Shaping a minibinder against a DUF6957 protein

Our starting design is an 81-residue minibinder that rests two helices and a loop against its target, a DUF6957 domain-containing protein from Gammaproteobacteria. Every structure and verdict here comes from computation, and none from experiment.

Target sequence: MNAIESATDLLYSDGEPIQGADLTLEDAKKLATSHPGYKPFRIVRDWIWADLDVGEKIAADLKHQGLQPVMVYAHEVVFDSTHRFAPGNWVRTTPLLGFTSPGIFETTNTVYILLGTGRRKTTSLNAIMSIC

Starting design: DDDDDEDEEEAVDFIIDAARRLAKAARNRDEYREQFRRFKIRIAEEFKEYGDEEAYTEAMIILDLYFSAYDDDAEYGARAQ

On the binder's first helix, E9 and D13 form salt bridges with target K57, R20 pairs with target D61, and I16 lies against target K57, I58 and D61. The third helix brings I61, I62, L65, Y66, A69 and Y70 to the interface, and the loop beyond it runs past target W90, R92 and N109. We compare each mutant with the parent, meaning the best design so far.

1. What is your verdict on I16W with Y66F: a help, a hindrance, or neither? A hindrance, by prediction. In the parent, both positions touch target I58 and D61, and binder Y66 hydrogen-bonds to that aspartate. Phenylalanine lacks the hydroxyl for this bond, and tryptophan is much bulkier than isoleucine. Either could matter, but the mutant has no reliable pose to inspect.

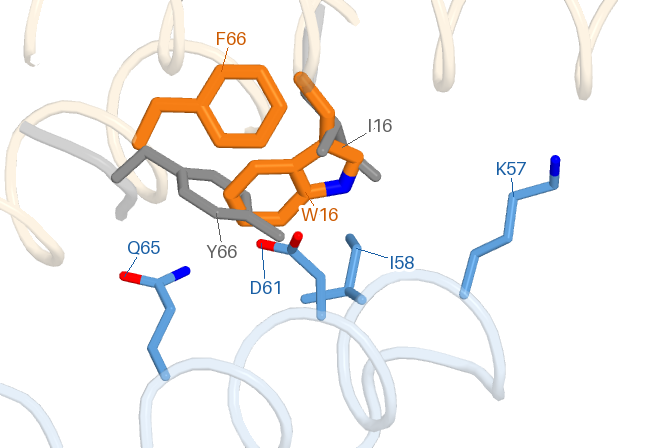
I16W and Y66F, laid onto the parent's pose near target K57, I58, D61 and Q65, with old side chains gray, new ones orange and target residues blue. Here and below, any dashes link polar atoms that lie close in one sampled model; the text counts only contacts that most of the models share.

2. How would you tag the mutant with L65H, Y66W and D72H: better, worse or a tie? Far worse, as computed. Binder L65 leans on target L125, Y66 bonds to target D61, and D72 hydrogen-bonds to target T94, T107 and N109. The replacements make a greasy contact more polar and alter both bonding groups. No convincing placement emerges, and we cannot divide the blame.

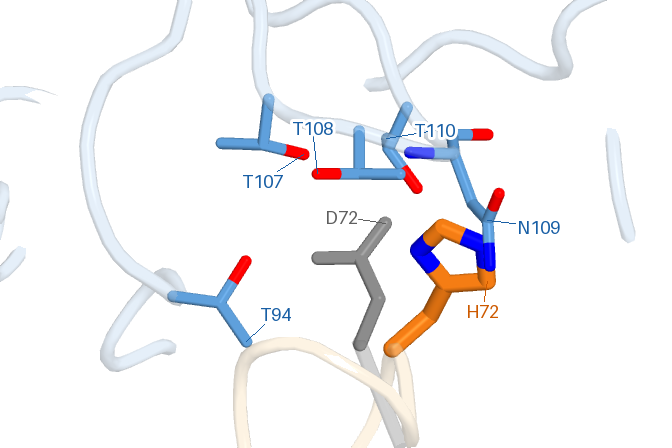
D72H, laid onto the parent's pose beside target T94, T107, T108, N109 and T110.

3. Are L65A, Y76K and R79K together bad news for binding? Yes, the prediction is very bad news. Alanine shortens the side chain that meets target L125, and lysine removes the ring resting on target F85, while binder R79 only grazes the target to begin with. Lost nonpolar contact is a plausible cause, though the mutant's position is too uncertain to confirm it.

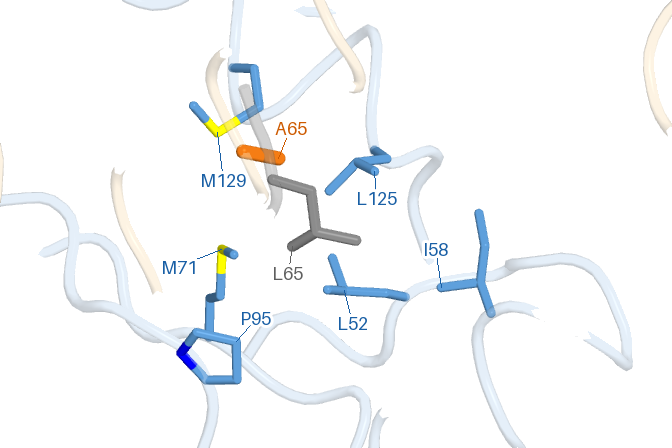
L65A among target L52, I58, M71, P95, L125 and M129.

4. Is the mutant with E9D, I16M and D72E worth pursuing? No, it is expected to bind worse. The charges are preserved, but the acid facing target K57 gets shorter, the acid bonding to target T94, T107 and N109 gets longer, and the branched residue against target I58 becomes flexible. Reach and shape may matter here, although we have no trustworthy pose to check.

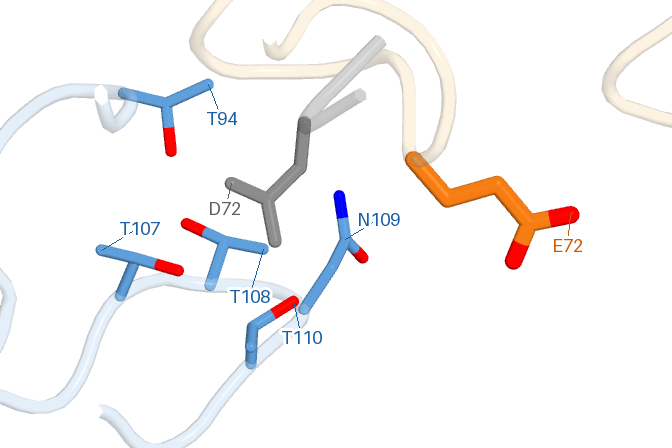
D72E with target T94, T107, T108, N109 and T110.

5. Relative to the parent, is A69V a tighter or a looser binder? Tighter, in the model. This third-helix position touches target P95 both before and after, and valine's extra methyl groups probably cover the proline ring more fully. Binder D72 stops resting against target T94, apparently an affordable loss. A69V is carried forward into the new parent.

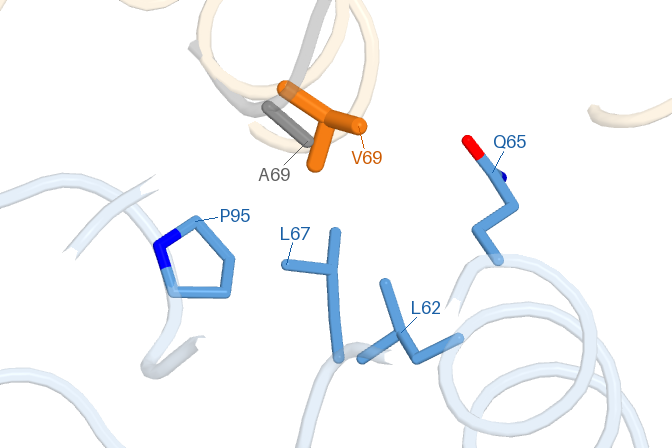
A69V beside target L62, Q65, L67 and P95.

6. Suppose we can pay only for mutants that improve binding: does Y70F with D73K and R79K qualify? It does not; predicted binding falls. Without its hydroxyl, binder position 70 loses its hydrogen bond to target Q65 and hardly reaches it. K73 gives up the salt bridge to target R84 and lies against target Q65 instead, while K79 finds no lasting partner. The binder also shifts, losing contacts with target K57, I58 and N109, so the cost may be spread widely.

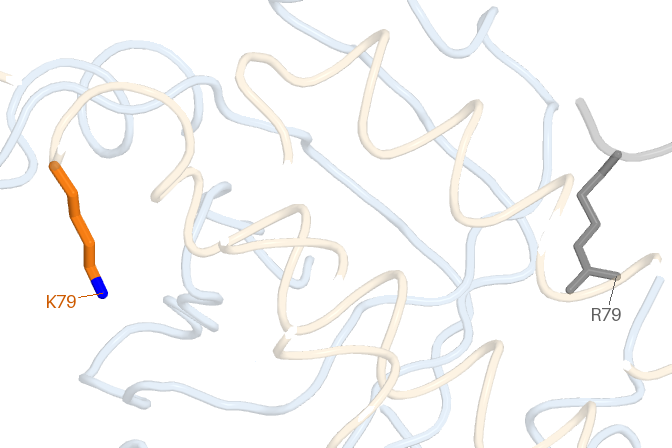
R79K, with the parent laid onto the new pose and no target residue near enough to draw.

7. Would you call Y66W with R79N a help, a hindrance, or neither? The computed answer is a hindrance. W66 touches target D61, L62 and Q65, but lacks the tyrosine's bond to D61 and its contact with I58. Binder V12 and I16 also leave target I58, and binder D13 and R29 approach like charges on the target. N79 gains hydrogen bonds to the backbone of target H75 and G88, which seemingly cannot make up the difference.

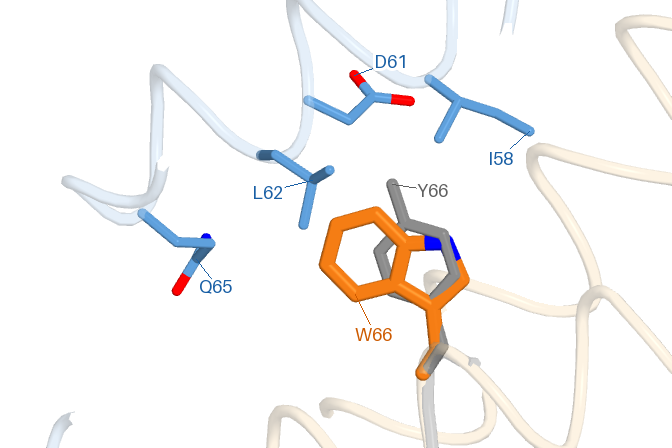
Y66W with target I58, D61, L62 and Q65.

8. Better, worse or a tie: which tag goes on Y66K? Worse, and by a wide predicted margin. Lysine makes a salt bridge with target D61 and a hydrogen bond to target Q65, which sounds attractive. But the ring's packing against target I58 and D61 is gone, binder V12 leaves target I58, and binder Y70 loses its own bond to target Q65. This lone replacement suggests that an ion pair cannot stand in for the fit of the tyrosine.

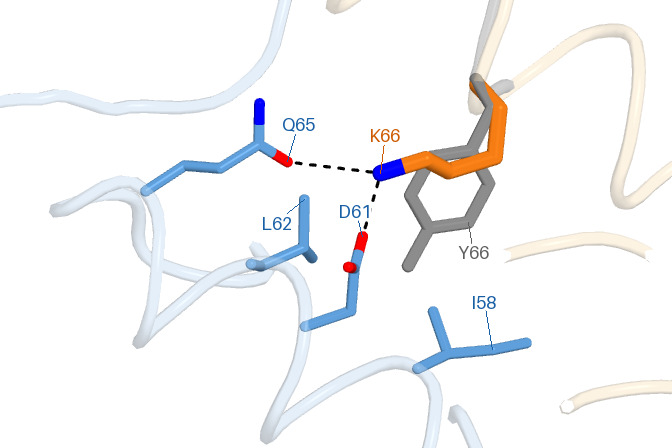
Y66K with target I58, D61, L62 and Q65.

9. Is L65A on its own bad news? Yes, modelled binding drops sharply, and no dependable pose remains. The parent's leucine reaches from the third helix to target L125, in a nonpolar neighborhood where alanine would probably leave a gap. This replacement might therefore be enough to account for the third mutant's result.

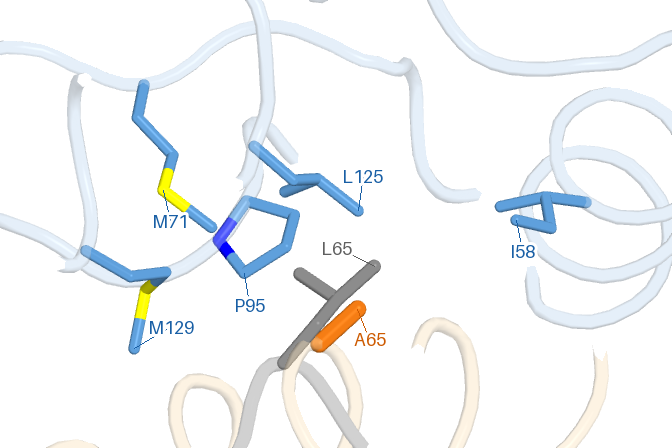
L65A near target I58, M71, P95, L125 and M129.

10. Should we pursue L65Y with V69L and G77F? No, binding is predicted to be much weaker. All three side chains grow: one facing target L125, one facing target P95, and one where the binder's backbone bonds to target N89 and W90. Crowding is possible, as is strain from losing a flexible glycine, but without a credible pose we cannot single out a culprit.

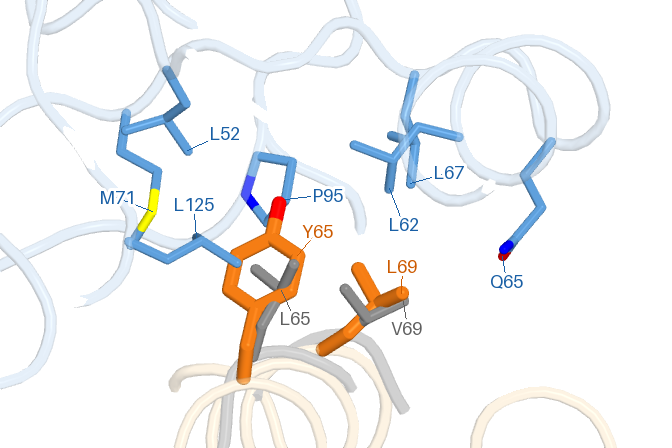
L65Y and V69L among target L52, L62, Q65, L67, M71, P95 and L125.

11. Does the mutant with L65F, S68A and E75D hold the target more tightly or more loosely? More tightly, the prediction says. Where leucine meets only target L125, F65 also reaches target L52, L62, M71, P95 and M129, as though filling a hydrophobic pocket. Binder position 68 remains marginal. D75 leaves target W90 and R92 to form a salt bridge with target R42, hydrogen-bond to target Y112 and R84, and lie against target F85. Binder Y76 takes over the vacated contacts, including the backbone pairing with target R92. Both the pocket and the rearranged loop could contribute, and all three replacements pass into the parent.

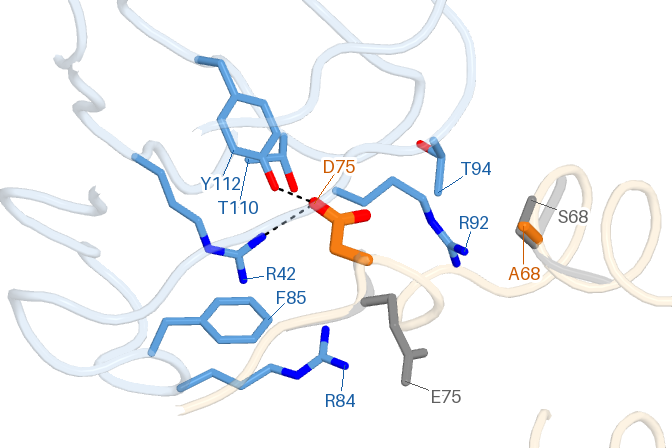
E75D and S68A with target R42, R84, F85, R92, T94, T110 and Y112.

12. If only gains in binding earn a place in our budget, does I16H with F65I qualify? No, computed binding falls steeply. Histidine puts a polar ring against target I58, and isoleucine offers a smaller, branched shape to the pocket around target M71, P95 and L125. Either might spoil the fit; the resulting pose is too doubtful to tell us which.

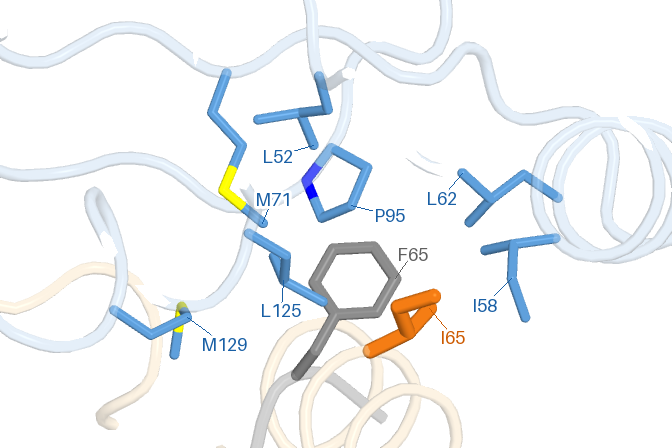
F65I among target L52, I58, L62, M71, P95, L125 and M129.

13. And your verdict on A74G with A78P: help, hindrance, or neither? A predicted help. Binder A74 scarcely meets the target, whereas G74 makes a backbone hydrogen bond to target R92. P78 gives up alanine's backbone bond to target W90, but nestles against both W90 and N89. Glycine may let the loop turn while proline steadies it, though we cannot credit either alone. Despite losing the salt bridge from binder R20 to target D61, this mutant becomes the parent.

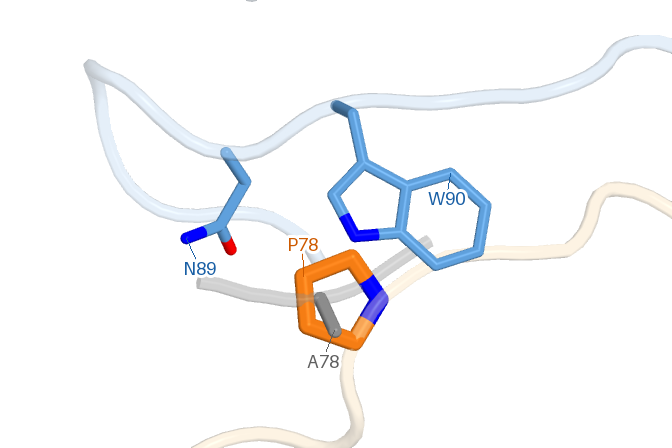
A78P beside target N89 and W90.

14. Would you tag F65Y with D72K as better, worse or a tie? Worse, according to the model. Y65 keeps the ring's pocket contacts and adds target L52, but brings a hydroxyl into nonpolar surroundings. K72 loses the backbone hydrogen bond to target N109, and binder D75 loses its bond to the backbone of target T94. The cost could lie in the pocket, the loop or both.

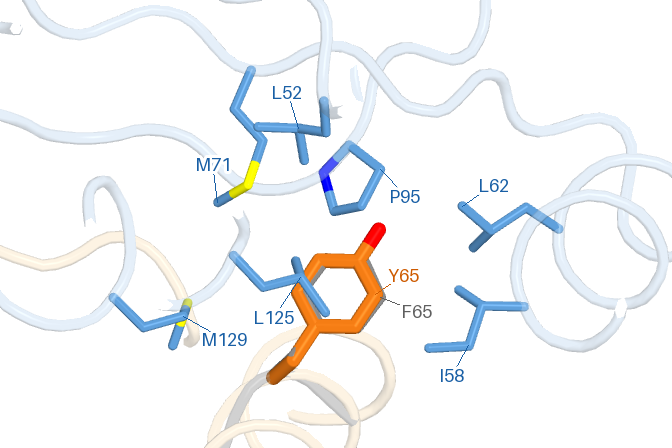
F65Y among target L52, I58, L62, M71, P95, L125 and M129.

15. May I ask whether D64N is bad news? It is neither good nor bad; predicted binding is about the same. Aspartate and asparagine alike only brush target M129 from the third helix, so removing this charge seems to matter little. We keep the parent.

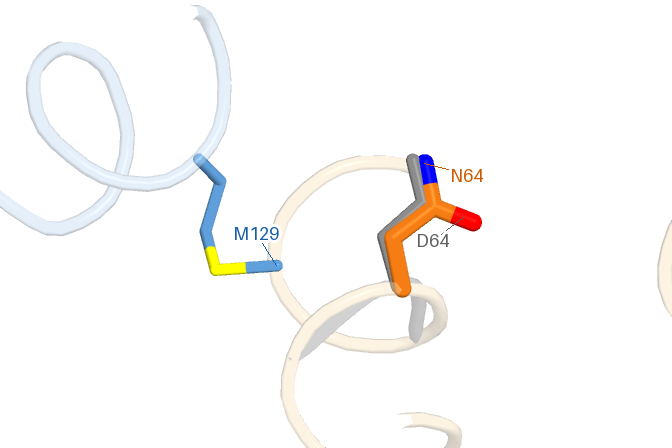
D64N beside target M129.

16. Is D64E with Y70R worth pursuing for binding? No, it is expected to bind far worse. Binder position 64 still only skims target M129. R70, however, loses both the tyrosine's hydrogen bond and its packing against target Q65. That makes Y70R the likelier cause, although it is not tested alone.

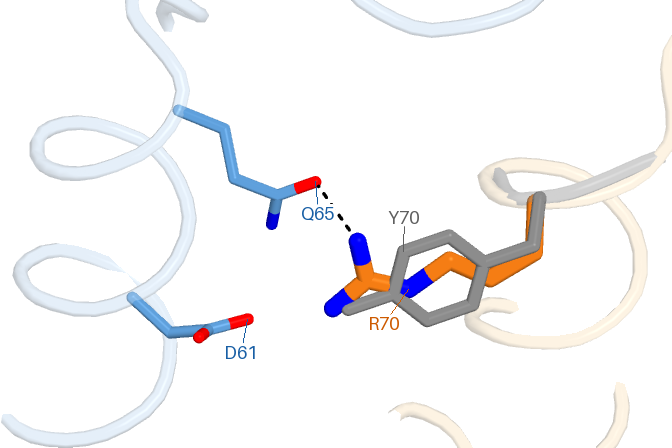
Y70R with target D61 and Q65.

The best design overall is the thirteenth mutant, which carries L65F, S68A, A69V, A74G, E75D and A78P. It is predicted to bind far better than the starting design, with a confidently modelled interface.

Final design: DDDDDEDEEEAVDFIIDAARRLAKAARNRDEYREQFRRFKIRIAEEFKEYGDEEAYTEAMIILDFYFAVYDDDGDYGPRAQ

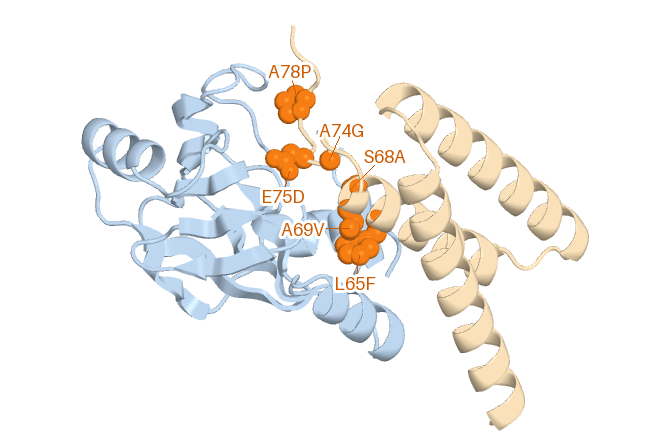
The final complex, with the target pale blue, the binder pale orange and side chains that differ from the start as orange spheres.

So what does this target want? The predictions favor a hydrophobic center: phenylalanine at binder position 65, amid target L62, M71, P95, L125 and M129, with isoleucines at binder 61 and 62 and valine at 69 against target P95. They favor tyrosines at binder 66 and 70, which both pack and hydrogen-bond, to target D61 and Q65 respectively. On the first helix, the best design keeps D13 paired with target K57, and V12 and I16 against target I58.

In the binder's loop, the favored arrangement has D73 facing target R84, D75 facing target R42 and Y112, and D72 near target N109. G74 and Y76 make backbone bonds to target R92, and P78 rests on target W90. These preferences come from grouped replacements, so they are less certain individually.

The predictions argue most directly against alanine at binder 65 and lysine at 66. Every combination that replaces binder I16, Y70 or D72 also fares worse, while asparagine at the peripheral position 64 makes little predicted difference.